The starting design is a 78-residue helical minibinder that lies against BH0655, an uncharacterized HTH-type transcriptional regulator from Halalkalibacterium halodurans, mainly through its second helix.

Target: MSMAEYKGKVKNIQDTPFGYTLSLIGGKWKMVIIYLLAEDQPIRFKELKRQIGTITYKTLSSQLKELEADGLVKRKEYPQVPPKVEYSLTDKAGTLLPILEELCEWGVKNQNN

Starting design: SLTPPEKALLRFKKGKLTAMGLSLMQIIAQEELEALGIKDKEYIKKVNQAMEEVYKIMKKDKNISDKEVVKKYKEALQ

Computed backbone of the complex, before any changes:
């Protein structure tokens, strides 16, 4: 790979594996949602909202849609009355969990010196 | 009357004691404190540090009681 090709591929950091990973977990709520699903999946929207408490309906809905679009969360609708919709982690998200735990452990060791 | 950090710690005690879980409980407790009008940065820092101290205690003593968790939190907060 030439220097010109290498520089061209780094022009937009969000096109790198590093930038991609950061885009998946950015913001306050995505890591919180992933953690709660890891503990309690499958789980209904109302129960997720109840567990977070302060999150608005609109924010939770948009975060779940983004996580679904990124392949981290799957939404399953059951044909029953009333309809049941549940959320769970994908296998892709499952492979991310140990990495997130290591990042958090590093934070525990380092944030207070 | 349990405070938001105390409620979060007791909820945390029932689950897996992970560093990611500690961060989640600190976020939830902080949001609840702010909803009650408690926004002082130095106090929130002390709360987070006290919660982390209790997390380390809970990892070492899986049979710790709810009462002892609250007691250890209050001691660490001072």
């Amino acid at each position: 790979m030439s220097m010109a090709e290498y520089k061209g591929k780094v022009k937009n950091i969000q096109d790198t594996p590093f930038g991609y990973t950061l885009s998946l977990i950015g913001g306050k709520w995505k890591m919180v949602i992933i953690y709660l699903l890891a503990e309690d999946q499958p789980i209904r929207f109302k129960e997720l909202k109840r567990q977070i408490g302060t999150i608005t309906y609109k924010t939770l809905s948009s975060q779940l849609k983004e996580l679904e679009a990124d392949g981290l969360v799957k939404r399953k609708e059951y044909p029953q009355v009333p309809p049941k919709v549940e959320y769970s982690l994908t296998d892709k998200a499952g492979t991310l969990l140990p990495i997130l735990e290591e990042l958090c452990e590093w934070g525990v060791k380092n944030q207070n010196n | 009357s349990l405070t938001p950090p105390e409620k979060a710690l007791l909820r945390f005690k029932k689950g897996k004691l992970t560093a990611m879980g500690l961060s989640l409980m600190q976020i939830i407790a902080q949001e609840e404190l702010e909803a009650l009008g408690i926004k002082d940065k130095e106090y929130i820092k002390k709360v987070n540090q006290a919660m982390e101290e209790v997390y380390k205690i809970m990892k070492k003593d899986k049979n710790i009681s709810d009462k002892e968790v609250v007691k250890k939190y209050k001691e660490a907060l001072q």

On binder helix 2, A19 and M20 make backbone hydrogen bonds to target E101 and pack around target C104. Binder L24 rests on target V32, Y35 and L36, and binder E31 forms a salt bridge with target K28. From helix 1, binder R11 hydrogen-bonds to the backbone of target Q51, and from helix 3, binder E52 meets target V108. All structures, gains, losses and neutral effects here are computed rather than measured.

The first step is E31->A, which is modelled as a loss for binding. Glutamate pairs with target K28 and lies against target W29 and T54, whereas alanine only grazes T54. Giving up that coverage probably explains the loss, and the start remains the running best.

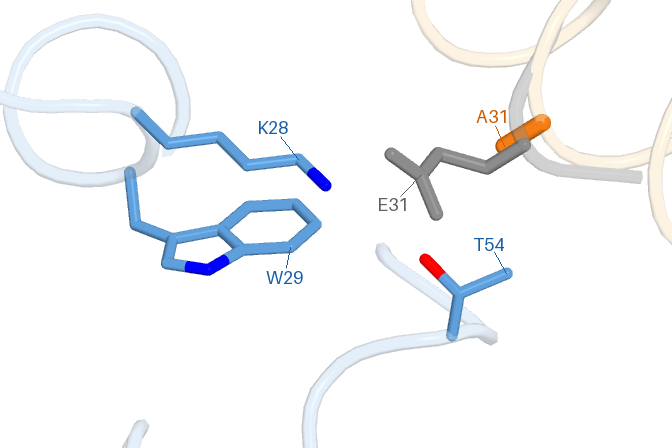
E31->A beside target K28, W29 and T54, with the old side chain gray, the new one orange and target residues blue. Here and below, any dashes link polar atoms that lie close in one sampled model; the text counts only contacts that most of the models share.

With Q49->K, predicted binding holds steady. On helix 3, lysine settles against target N112, which glutamine only brushes, while binder T18 and E31 lose contact with target E101 and T54, respectively. The mutation is not kept.

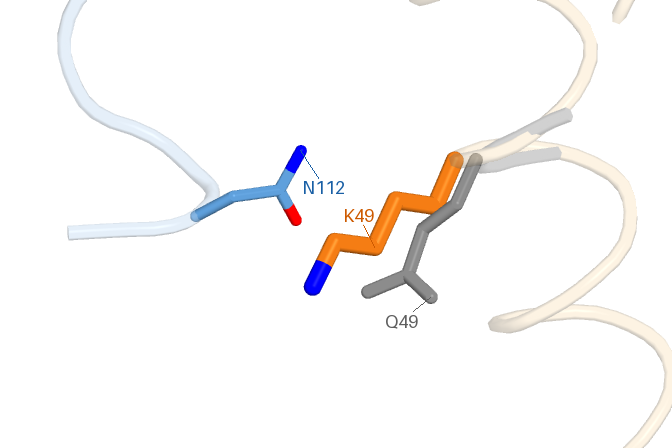
Q49->K beside target N112.

The next step pairs F12->L with K56->F. Judged against the running best, this variant's predicted hold is neither firmer nor looser. Either side chain at binder position 12 just skims target Y35. Binder F56 packs against target V108, but binder E52 loses its contact there, so one may simply replace the other. The start stays in place.

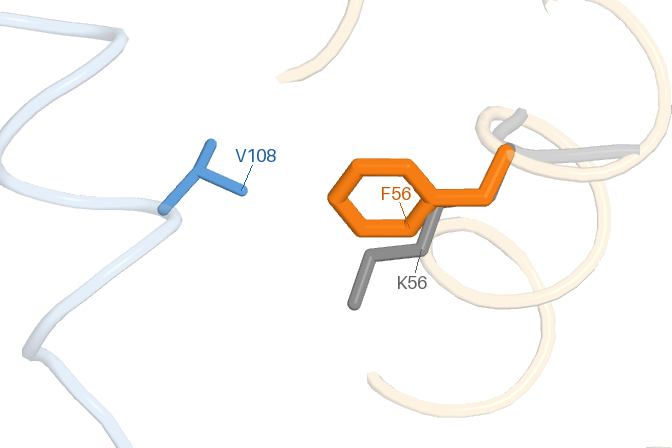
K56->F beside target V108.

Together, L24->I and E31->T are expected to raise affinity for the target greatly. Isoleucine keeps target V32 and Y35 and trades L36 for M31. Threonine keeps target W29 and T54 but gives up the salt bridge to K28, so that charge pair appears dispensable. Compact, beta-branched side chains may fit this face of helix 2 better, though neither mutation can be credited alone. The pair becomes the running best.

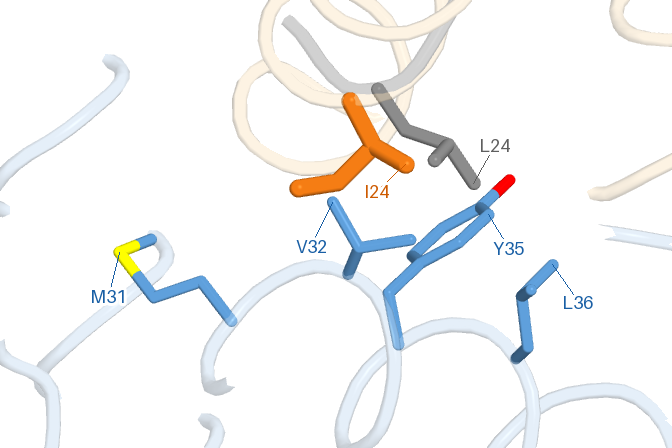
L24->I among target M31, V32, Y35 and L36.

As modelled, I24->M is a loss for binding. Methionine touches the same target residues, M31, V32 and Y35, so the contacts at this position do not explain the result. Its longer, more flexible chain may shift the helix, since binder I27 leaves target K28 as binder T31 picks it up. Isoleucine stays.

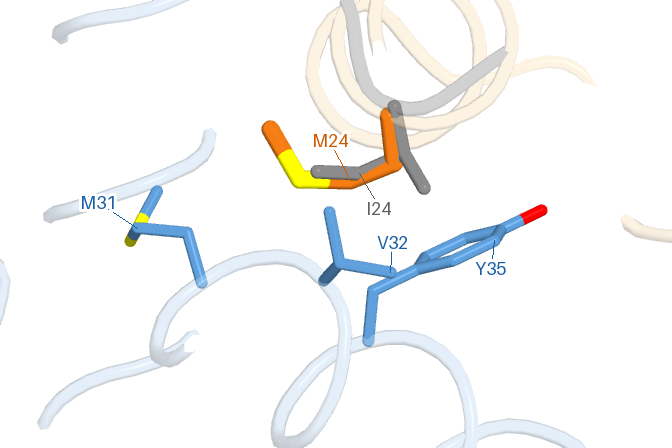
I24->M among target M31, V32 and Y35.

With A19->N and E52->S, predicted binding weakens. Asparagine keeps alanine's contacts and adds a hydrogen bond to target E101 and packing against E101 and V108. Serine loses even the faint contact that binder E52 has near target V108. Burying a polar amide may cost more than the new bond repays, but the two effects cannot be separated. Both mutations are dropped.

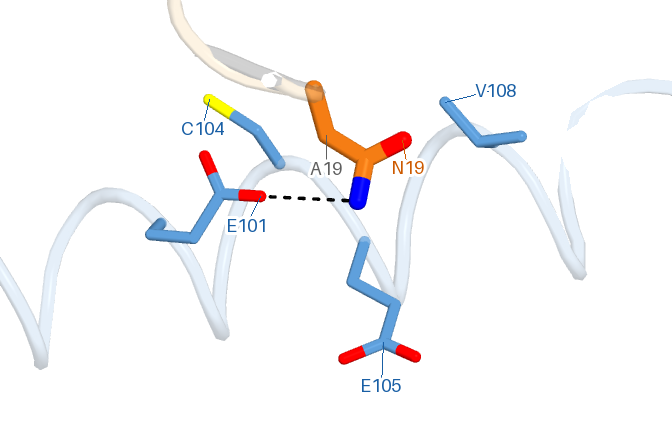
A19->N among target E101, C104, E105 and V108.

Judged against the running best, the variant with R11->Y and I28->T has a far looser predicted hold. Beforehand, binder R11 bonds to the backbone of target Q51, and binder I28 lightly touches target V32 and Q51. Afterwards the binder cannot be placed reliably, so there are no new contacts to trust. Losing the arginine's bond or making position 28 more polar could be responsible. Neither is kept.

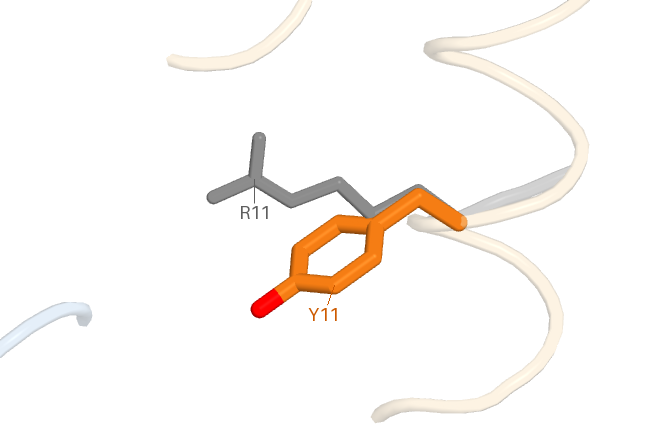
R11->Y, with the old binder laid onto the new pose and no target residue near enough to draw.

G21->L with A35->S is expected to lower affinity for the target. Leucine leans on target Y35, which glycine hardly reaches, while binder position 35 stays at the fringe of target T54. Binder F12 gains contacts, but binder I24 loses its packing on target M31, and binder T31 on target T54. Added bulk may be nudging helix 2 out of place. The running best is unchanged.

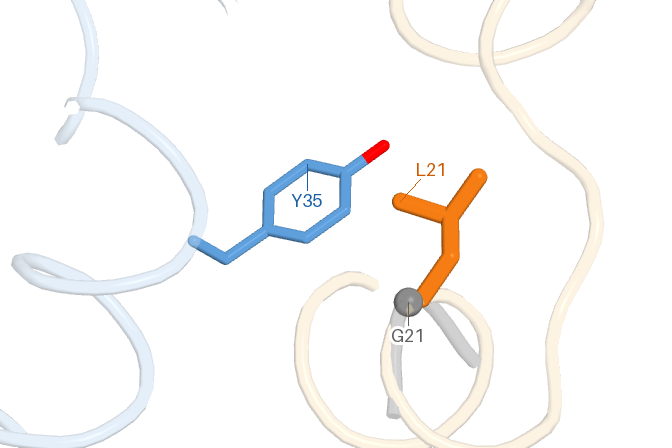
G21->L beside target Y35.

F12->L and K56->F return, now alongside binder I24 and T31, and the pair is a predicted gain for binding. Binder L12 again just skims target Y35, while F56 sets a nonpolar ring on target V108, which lysine scarcely touches. Binder T31 also gains a hydrogen bond to target T54. The earlier neutral result suggests that context matters: this time binder E52 has little contact with target V108 to lose. Both mutations are carried forward.

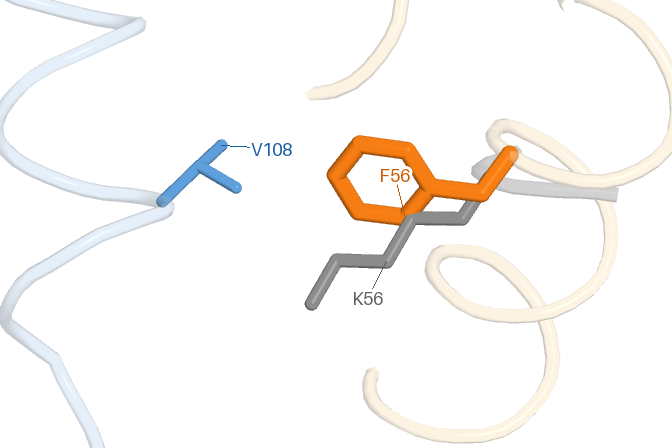
K56->F beside target V108.

With I24->V, predicted binding improves. Valine, one carbon smaller, keeps target V32 and Y35 and lets go of M31. Lost contact does not itself explain a gain, but a smaller branched side chain may let the helix seat more comfortably. V24 joins the running best.

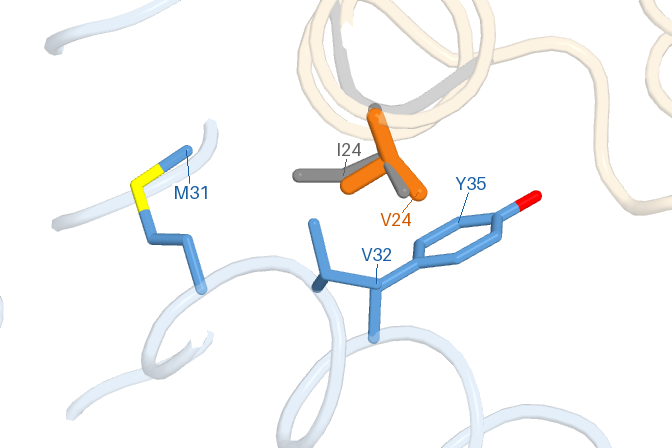
I24->V among target M31, V32 and Y35.

Judged against the running best, the T31->A variant's modelled hold is neither firmer nor looser. Alanine still rests on target T54 but loses the hydrogen bond to it and the contact with target W29. Binder V24 now reaches target M31, which may compensate. Alanine's cost in the first step thus seems to depend on its surroundings or on the residue it replaces. Threonine stays.

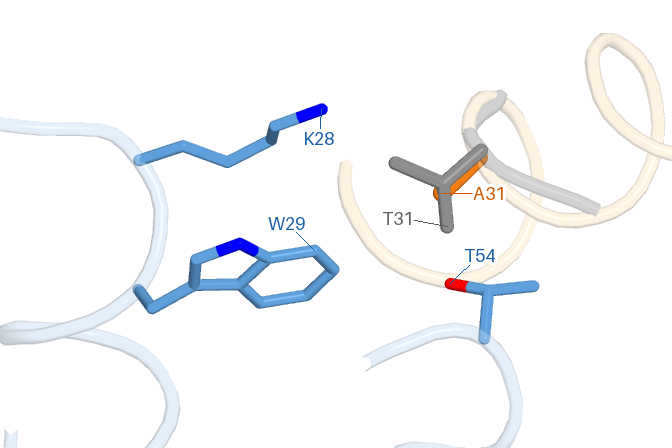
T31->A beside target K28, W29 and T54.

E52->L in the binder is expected to raise affinity slightly. Glutamate's hydrogen bond to target N112 gives way to leucine packing against target V108, one helical turn from binder F56. A second nonpolar partner plausibly suits that valine, and the mutation is kept.

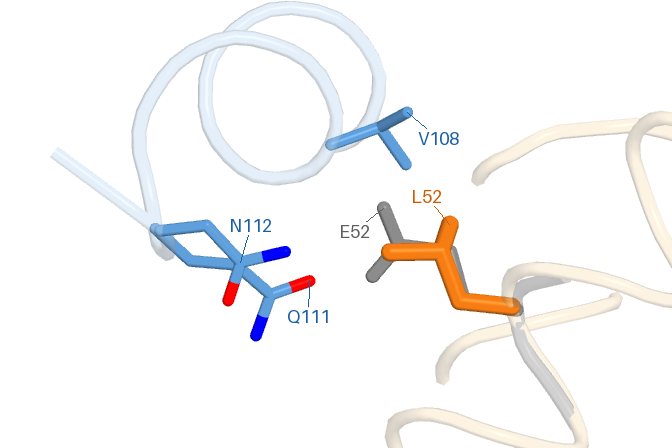
E52->L beside target V108, Q111 and N112.

As modelled, A19->F is a loss for binding. The ring keeps alanine's contacts and spreads onto target E101 and V108, but binder F56 loses its place on V108. Both larger residues tried at binder position 19 appear in poorer variants, which suggests that room is limited. Alanine stays.

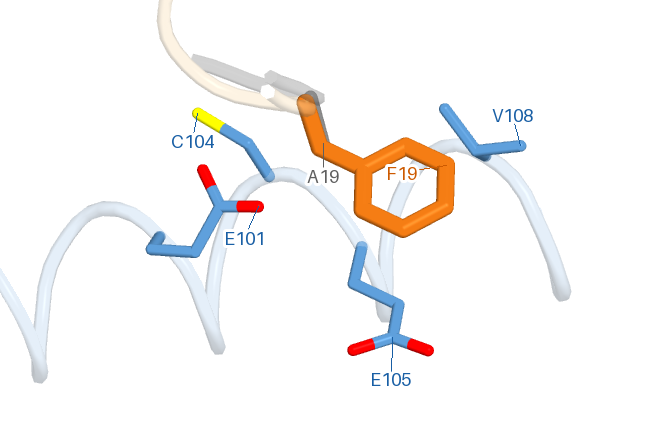
A19->F among target E101, C104, E105 and V108.

With Q49->Y, predicted binding holds steady. Tyrosine only brushes target N112, to which glutamine hydrogen-bonds, while binder I27 regains target K28. That bond seems to matter little, and the mutation is not kept.

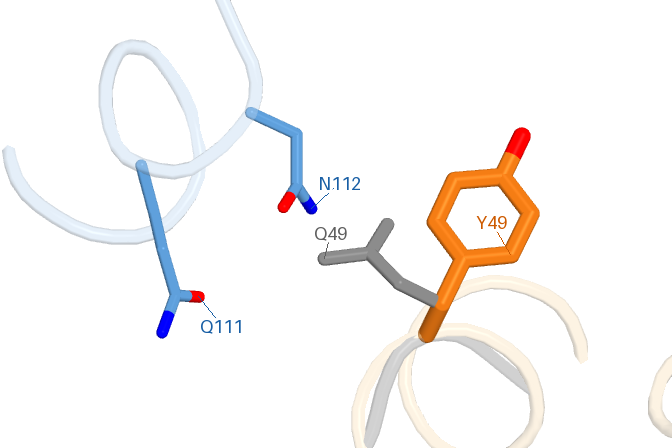
Q49->Y beside target Q111 and N112.

The best design overall carries F12->L, L24->V, E31->T, E52->L and K56->F. It is predicted to bind far better than the start, with a confidently modelled interface.

Final design: SLTPPEKALLRLKKGKLTAMGLSVMQIIAQTELEALGIKDKEYIKKVNQAMLEVYFIMKKDKNISDKEVVKKYKEALQ

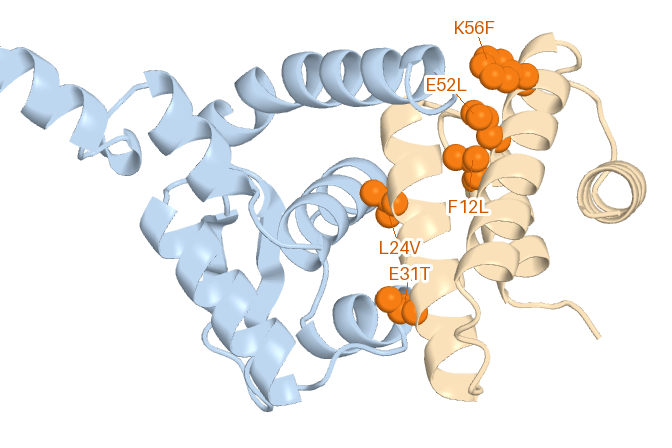
The final complex, with the target pale blue, the binder pale orange and side chains that differ from the start as orange spheres.

Against this target, the predictions favor a helix 2 with compact side chains at key points. Binder position 19 does best as alanine, next to an M20 that reaches among target M31, Y35, L97, L100 and C104, with both backbones bonded to target E101. Binder position 24 prefers a small, branched, nonpolar residue against target V32 and Y35: valine ranks above isoleucine, and isoleucine above methionine. At binder position 31, threonine suits target W29 and T54, and alanine does about as well in the later background.

On helix 3, the favored design covers target V108 with nonpolar L52 and F56, while binder position 49 tolerates both replacements tried. Binder R11 and I28 are best retained, since changing them together brings a large predicted loss. The predictions argue against bulk at binder position 19 and, less certainly, at position 21, even where it adds contacts.